Residue replacements in an antibody Fv designed against a RelE/ParE family toxin

The target is a bacterial type II toxin-antitoxin system RelE/ParE family toxin: MTYSVSIKQSAAKAIDKLPREDRLRIITAIDQLKINPIAGSVLKGEFSGLRRIRIGSYRVVYEVQEQKLVVLVVRIGHRREVYR

The starting Fv, with its heavy chain (HC) and light chain (LC) each numbered sequentially, is: VH: EVQLQESGPSLVKPSQTLSLTCSVTGDSINRGVWSWIRKFPGNKLEYMGYILLFGYTFYHPSLKSRISITRDTSKNQHYLQLSSVTTEDTATYYCANNGGEYWGEGTLVTVSA VL: DIVLTQSPATLSVTPGDSVSLSCRASQSISNYLHWYQQKSHESPRLLIKYASTLESGIPSRFSGSGSGTDFTLSINSVETEDFGMYFCQQVYSDPSTFGGGTKLEIK

Structure prediction before any mutation:
Amino acid sequence: MTYSVSIKQSAAKAIDKLPREDRLRIITAIDQLKINPIAGSVLKGEFSGLRRIRIGSYRVVYEVQEQKLVVLVVRIGHRREVYR
Amino acid sequence: EVQLQESGPSLVKPSQTLSLTCSVTGDSINRGVWSWIRKFPGNKLEYMGYILLFGYTFYHPSLKSRISITRDTSKNQHYLQLSSVTTEDTATYYCANNGGEYWGEGTLVTVSA
Amino acid sequence: DIVLTQSPATLSVTPGDSVSLSCRASQSISNYLHWYQQKSHESPRLLIKYASTLESGIPSRFSGSGSGTDFTLSINSVETEDFGMYFCQQVYSDPSTFGGGTKLEIK
């Protein structure tokens, strides 16, 4: 089963600012979520209902919308800043 | 173990299209970024472009009007096409993964009348 | 495009010598630089990632240092199998680019 990926504008802008190699690693990991949307760890508390994958010092925070077959990427950033 | 092998003609005439195949074993081309690089006489390396999962591509701006990188996931292969070649396209062509850990053996392509 | 300038173009040494190879970038690339070795009739071999991280299976006599614009590949006590070409690659911005190479040859 293959999901589609949607990216919030703020997360897309965060990708554009990254060095080439980091951007490519993150995009590759996001594309893998189309095949395995539950690969990320479930988040709790303020971010309940969201999941996270780790790429080096970066985190991608996303929501799986099972009814729509959509992975919605909501945040991308350095681990120190992405959870605020 | 990941292995890459380039194949295609070693001689191409000017104005024709150079077409090369990269065959990948030991991994799926659906799991990474796959690249084409060429080495000119005189040891100059040029990064030509790459293809991501689901067919997204990047091409070197100087090649963008002439280059196409595609893939066939059922054969675990990706392809380079370079149109309107000149003698200046004579080089050894490599396929590689983006991280640079795995390179094919390289194939020399000569563009000559 | 980001230009990488490698120096010297050729370095002649005796086995057992220690050497340093330079790669200079035309603008800051942080630590987004890789080093490769290429021997005659072989494909490039990745040695160092991200300026200083030694790739698995590469002898510890190889090391990398630097950040920003100035980078160095060091070989402590060169062995006969180390002779060949060495290239740096920036992976900071597209298009990725390579240096012109340094030929390490026997004196």

All structures and binding effects described here are computed predictions, and none has been measured.

The first trial puts tryptophan in place of HC Leu53, which rests against target Asp31, and glycine in place of LC Ser93, which only grazes target Arg20. These replacements are predicted to weaken binding. The variant yields no reliable model of the complex, so contacts cannot show which replacement is responsible. The starting design is kept.

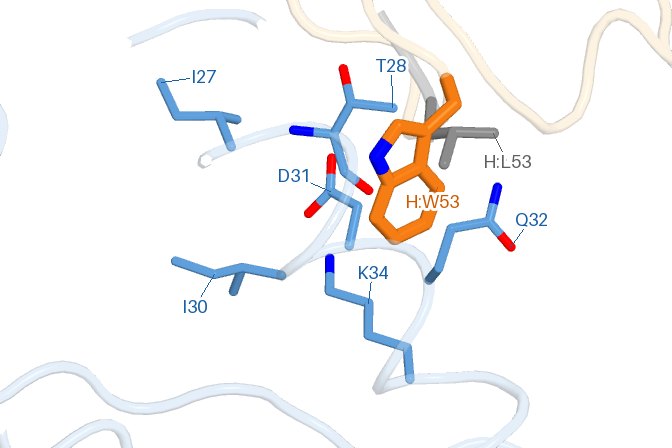
Tryptophan in place of HC Leu53 is overlaid on the earlier pose near target Ile27, Asp31 and Lys34, with the old side chain gray, the new one orange and target residues blue. The close-ups each come from a single predicted structure, whose polar contacts are dashed; the text counts only contacts that most of the models share.

The second trial puts glutamate in place of HC Thr57, which has no lasting contact with the target, and aspartate in place of HC Asn98, which hydrogen-bonds to target Arg20 and Glu21. The prediction is a gain in affinity. HC Asp98 forms a salt bridge with target Arg20, although it lies near the like charge of Glu21, and HC Glu57 stays out of the interface. HC Tyr56 now meets target Ile27 and LC Tyr50 hydrogen-bonds to target Glu21, while LC Tyr32 loses its packing against target Asp22. The salt bridge is a plausible contributor, but neither replacement is tested alone. Both are carried forward.

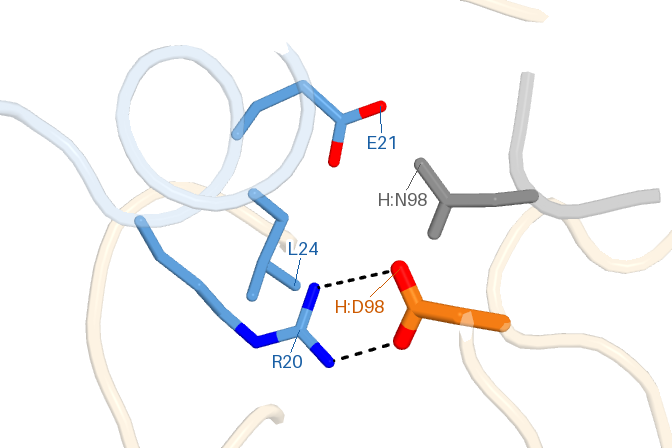
Aspartate in place of HC Asn98 is shown with target Arg20, Glu21 and Leu24.

The third trial tests tryptophan in place of HC Leu53 by itself. In the best design so far, this leucine lies against target Asp31 and Lys34. With tryptophan, the binder is predicted to hold the target less firmly. The indole touches only Asp31, which suggests that its bulk adds nothing useful beside this charged patch. The replacement is dropped.

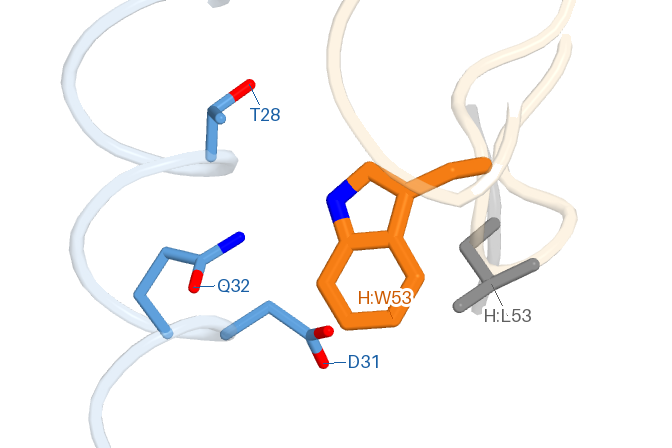
Tryptophan in place of HC Leu53 is shown with target Thr28, Asp31 and Gln32, with the earlier binder overlaid on the new pose.

The fourth trial puts aspartate in place of LC Tyr32, which lies against target Pro19 and Glu21 and hydrogen-bonds to Asp22. The variant's predicted affinity decreases sharply. No dependable bound structure emerges, but a likely cause is that aspartate removes the ring's packing surface and brings negative charge toward acidic target residues. Tyrosine stays.

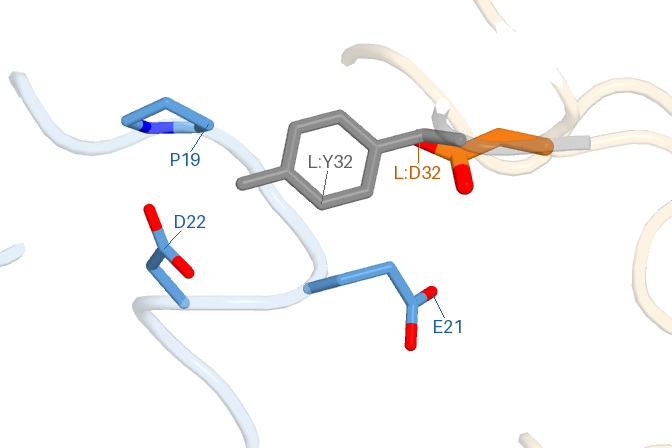
Aspartate in place of LC Tyr32 is shown with target Pro19, Glu21 and Asp22.

The fifth trial puts leucine in place of HC Phe54 and arginine in place of LC Val91. The phenylalanine contacts target Val5, Ile7, Ile27, Ile30 and Asp31, while the valine touches target Glu21 and shares a backbone hydrogen bond with it. The pair is predicted to strengthen binding. LC Arg91 keeps the valine's interactions and adds a salt bridge to target Glu21, despite approaching the positive charge of target Arg20. HC Leu54 covers a smaller patch, made up of target Val5, Ile30 and Asp31. The gain could reflect charge pairing, an easier fit for leucine, or both. Both replacements enter the best design so far.

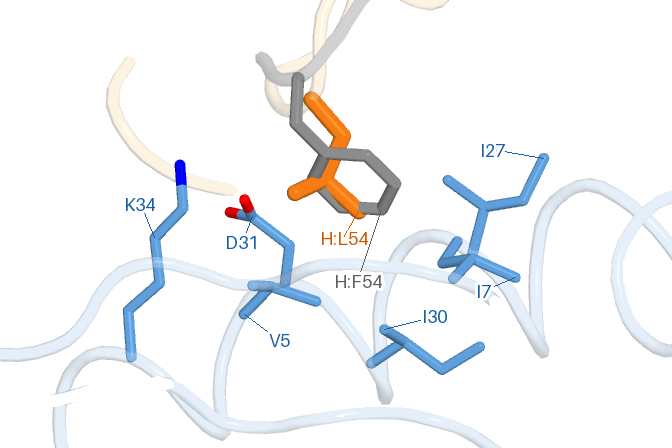
Leucine in place of HC Phe54 is shown with target Val5, Ile7, Ile27, Ile30 and Asp31.

The sixth trial puts glycine in place of LC Ser30, which makes no persistent contact with the target. The prediction is no real difference in affinity. Glycine also stays clear of the target, which probably explains the neutral result, although nearby LC Tyr32 regains packing against target Asp22. Serine is retained.

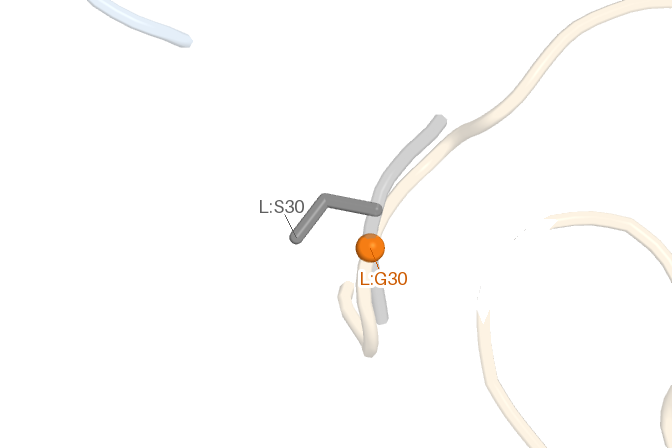
Glycine in place of LC Ser30 is shown with no target residue near enough to draw.

The seventh trial puts asparagine in place of HC Leu53, which at this stage rests against target Asp31. With asparagine, the binder is predicted to hold the target more firmly. The new side chain keeps that packing and adds a hydrogen bond to Asp31. HC Asn30 also gains a backbone hydrogen bond to target Lys34, and HC Leu52 reaches target Leu24. A compact amide that donates a hydrogen bond appears to suit the carboxylate better than either leucine or the bulky tryptophan. The replacement is carried forward.

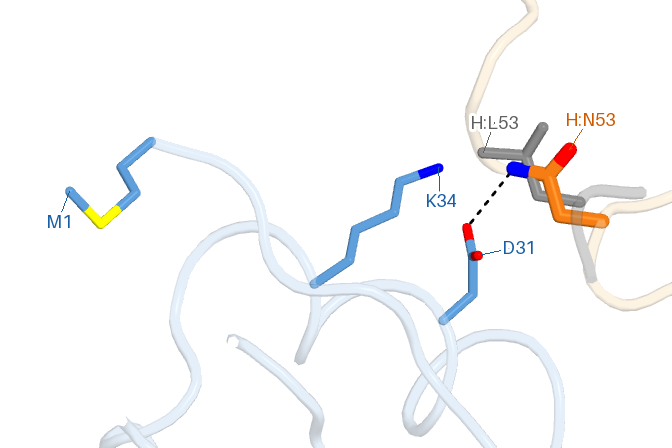
Asparagine in place of HC Leu53 is shown with target Met1, Asp31 and Lys34.

The eighth trial puts tyrosine in place of HC Arg31, which touches target Gln32, and tryptophan in place of LC Tyr32, which engages target Pro19, Glu21 and Asp22. The variant's predicted affinity decreases. HC Tyr31 contacts target Ile35 instead. LC Trp32 covers the same residues as tyrosine but lacks the hydrogen bond to Asp22. The backbone hydrogen bonds from HC Asn30 to target Lys34 and from LC Arg91 to target Glu21 also disappear. These polar losses may outweigh the new packing, though the blame cannot be divided between the replacements. Neither is kept.

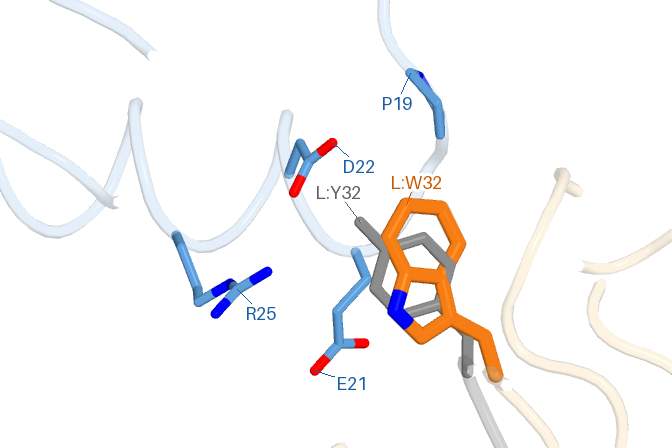
Tryptophan in place of LC Tyr32 is shown with target Pro19, Glu21, Asp22 and Arg25.

The ninth trial again puts aspartate in place of LC Tyr32, now in the updated design, where the tyrosine still contacts target Pro19, Glu21 and Asp22. The replacement is predicted to weaken binding greatly. LC Asp32 loses the tyrosine's contacts and sits near the negative charge of target Glu21, and the backbone hydrogen bonds of HC Asn30 and LC Arg91 are lost. Repulsion and lost contacts probably outweigh the new packing of HC Val33 against target Leu24 and of HC Leu54 against target Ile27. The best design so far is unchanged.

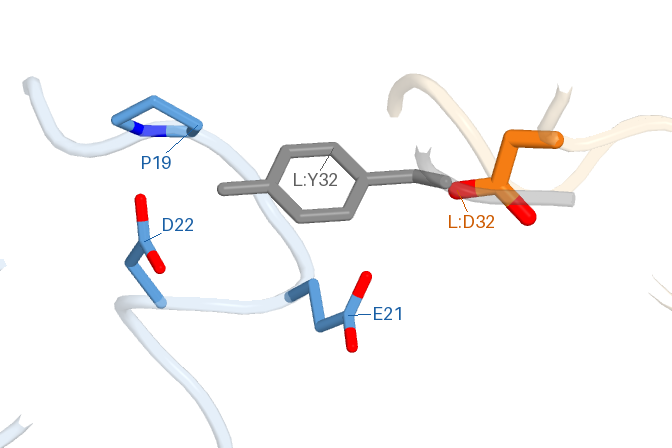
Aspartate in place of LC Tyr32 is shown beside target Pro19, Glu21 and Asp22.

The tenth trial puts lysine in place of that same LC Tyr32 and arginine in place of LC Tyr92. Both tyrosines lie against target Pro19, and LC Tyr92 also shares a backbone hydrogen bond with target Arg20. The prediction is a loss in affinity. LC Lys32 forms a salt bridge with target Glu21, but LC Arg92 only brushes target Pro19 and Arg20. HC Tyr50 gains a hydrogen bond to target Arg23 and HC Tyr56 reaches target Ile15, while HC Asn30 and LC Arg91 again lose their backbone bonds. Complementary charge apparently cannot make up for the aromatic packing and hydrogen bonds given up. Both tyrosines stay.

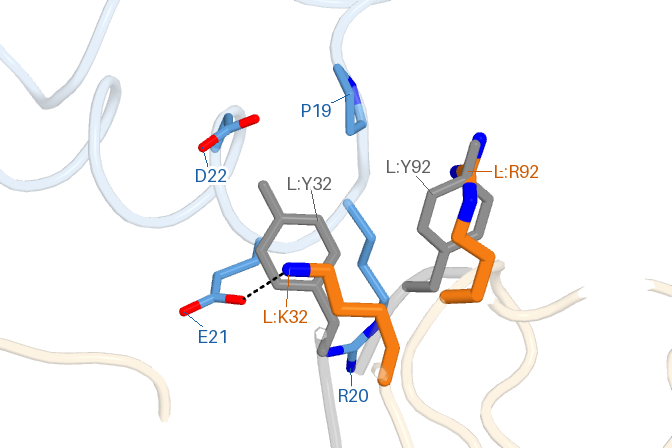
Lysine in place of LC Tyr32 and arginine in place of LC Tyr92 are shown with target Pro19, Arg20, Glu21 and Asp22.

The eleventh trial puts leucine in place of HC Arg31, which touches target Gln32, and tyrosine in place of LC Ser96, which sits against target Arg20. With this pair, the binder is predicted to hold the target much less firmly. The complex cannot be modelled with confidence. Tyrosine may crowd the space around target Arg20, but a cost from losing HC Arg31 cannot be excluded. Both replacements are discarded.

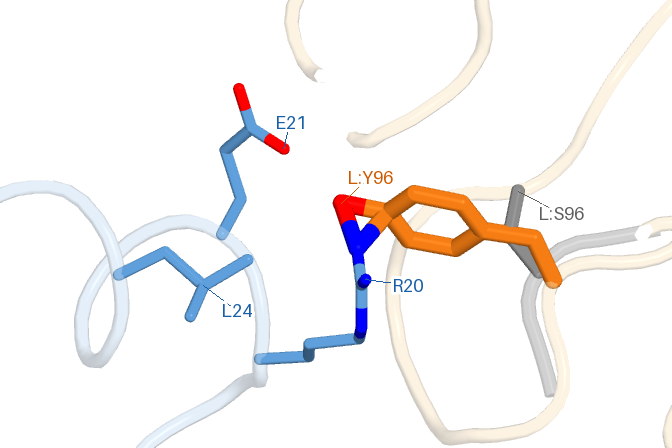
Tyrosine in place of LC Ser96 is shown with target Arg20, Glu21 and Leu24.

The twelfth trial puts glutamate in place of HC Asp98, which pairs with target Arg20 and lies near Glu21. The variant's predicted affinity decreases. HC Glu98 keeps the salt bridge, remains near target Glu21 and adds contact with target Leu24, so the contacts do not explain the loss. The longer side chain may have to adopt a less comfortable conformation. Aspartate is retained.

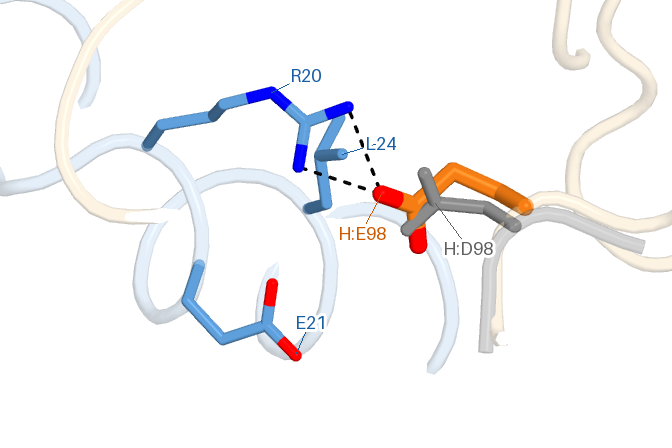
Glutamate in place of HC Asp98 is shown with target Arg20, Glu21 and Leu24.

The thirteenth trial puts arginine in place of LC Ser93, which has only glancing contact with target Arg20. The replacement is predicted to leave binding about as it is. The new arginine likewise only skims target Arg20, perhaps because its charge can point into solvent. It is not adopted.

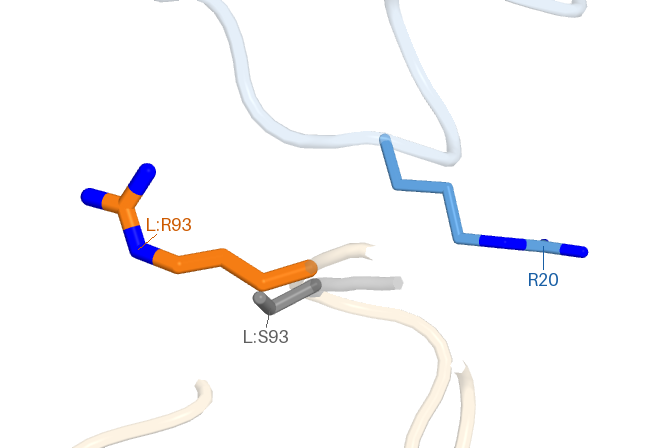
Arginine in place of LC Ser93 is shown with target Arg20.

The fourteenth trial puts glycine in place of HC Leu54, which nestles against target Val5, Ile30 and Asp31. The prediction is a large loss in affinity. Glycine scarcely reaches target Asp31 and Lys34, and HC Asn30 loses its backbone bond to Lys34. Removing the side chain probably uncovers the hydrophobic patch and may also loosen the loop. Leucine stays.

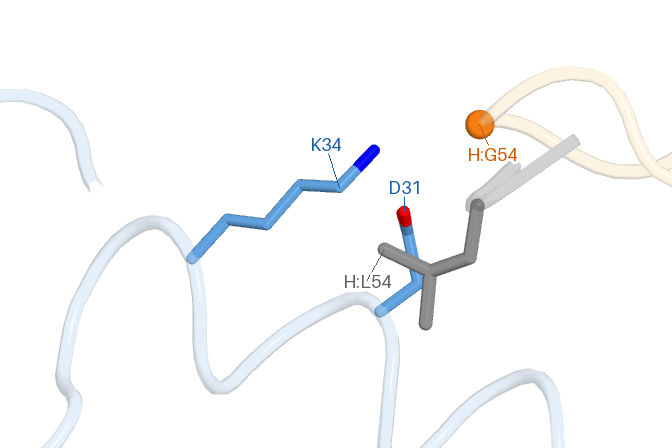
Glycine in place of HC Leu54 is shown with target Asp31 and Lys34, with the earlier binder overlaid on the new pose.

The fifteenth trial puts tyrosine in place of HC Leu52, which contacts target Leu24 and Ile27, and tryptophan in place of LC Asp94, which forms salt bridges with target Arg20 and Arg23. With these replacements, the binder is predicted to hold the target far less firmly. No trustworthy bound arrangement is found. Lost charge pairing and crowding by the larger rings are both plausible causes, and neither replacement is kept.

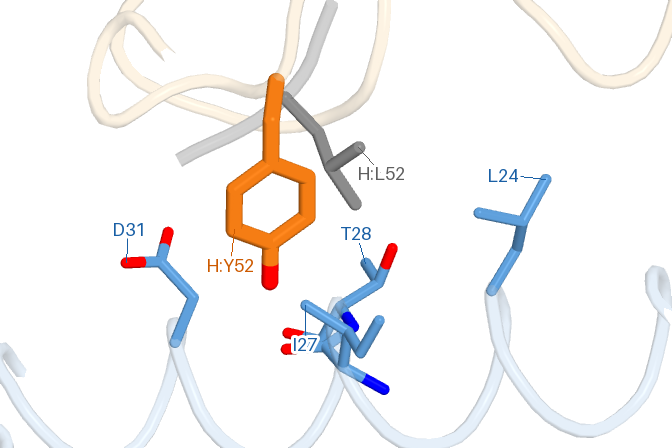
Tyrosine in place of HC Leu52 is overlaid on the earlier pose with target Leu24, Ile27, Thr28 and Asp31.

The sixteenth trial puts phenylalanine in place of HC Tyr56, which touches target Ile27, and asparagine in place of LC Tyr32, which contacts target Pro19, Glu21 and Asp22. The variant's predicted affinity decreases. HC Phe56 spreads across target Ile7, Ile15 and Ile27, and HC Val33 meets target Leu24. LC Asn32, however, only grazes target Glu21, and HC Asn30 and LC Arg91 lose their backbone bonds. A cost from removing LC Tyr32 would fit the earlier trials, but the effect of phenylalanine alone is unknown. The pair is set aside.

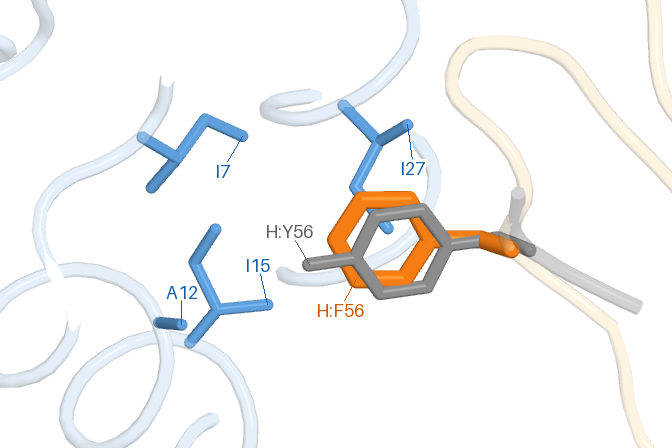
Phenylalanine in place of HC Tyr56 is shown with target Ile7, Ala12, Ile15 and Ile27.

The seventeenth trial puts asparagine in place of LC Asp94, the salt-bridge partner of target Arg20 and Arg23, and arginine in place of LC Ser96, which adjoins target Arg20. These replacements are predicted to weaken binding greatly. There is no reliable structure to inspect, but removing a negative charge and adding a bulky positive one probably disfavors the target's arginines. Neither is adopted.

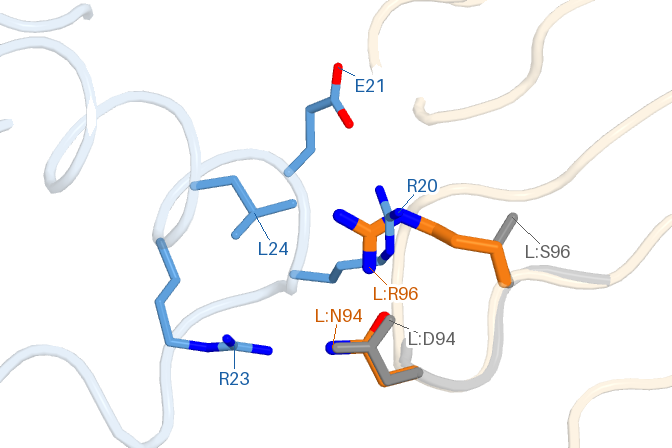
Asparagine in place of LC Asp94 and arginine in place of LC Ser96 are overlaid on the earlier pose with target Arg20, Glu21, Arg23 and Leu24.

The best design overall comes from the seventh trial and is predicted to bind far more strongly than the starting Fv. It carries HC Asn53, Leu54, Glu57 and Asp98 together with LC Arg91: VH: EVQLQESGPSLVKPSQTLSLTCSVTGDSINRGVWSWIRKFPGNKLEYMGYILNLGYEFYHPSLKSRISITRDTSKNQHYLQLSSVTTEDTATYYCANDGGEYWGEGTLVTVSA VL: DIVLTQSPATLSVTPGDSVSLSCRASQSISNYLHWYQQKSHESPRLLIKYASTLESGIPSRFSGSGSGTDFTLSINSVETEDFGMYFCQQRYSDPSTFGGGTKLEIK

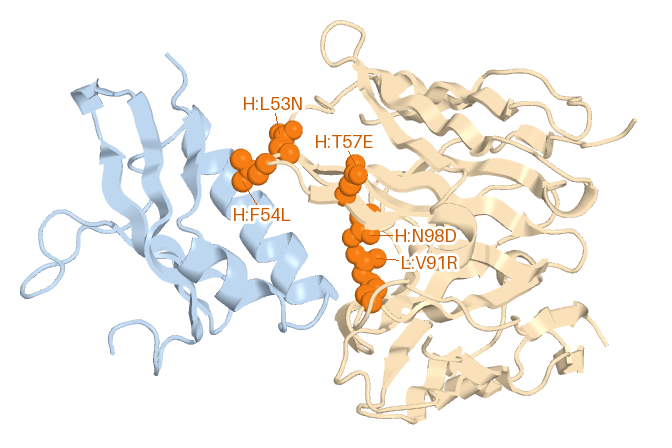
The whole final complex is shown with the target pale blue, the binder pale orange and the side chains that differ from the start as orange spheres.

Against this target, the predictions favor a binder that matches the alternating charges from Arg20 to Arg23. HC Asp98 and LC Asp94 pair with the target's arginines, supported by a hydrogen bond from HC Tyr47, while LC Arg91 and LC Tyr50 engage target Glu21. LC Tyr32 and Tyr92 cover target Pro19, and tyrosine, which offers both a ring and a hydrogen bond to target Asp22, is the favored residue at LC position 32. On the hydrophobic side of the site, HC Tyr50, Leu52 and Tyr56 cover target Leu24 and Ile27. Single replacements support a nonpolar side chain at HC position 54, facing target Val5 and Ile30, and a compact hydrogen-bond donor at HC position 53, facing target Asp31.

The predictions disfavor aspartate at LC position 32, tryptophan at HC position 53, glycine at HC position 54 and the longer acid at HC position 98. On the less direct evidence of paired replacements, they also argue against removing the charge of LC Asp94, enlarging LC Ser96 or HC Leu52, and replacing HC Arg31 or LC Tyr92. The replacements tried at the peripheral LC positions 30 and 93 bring no predicted benefit.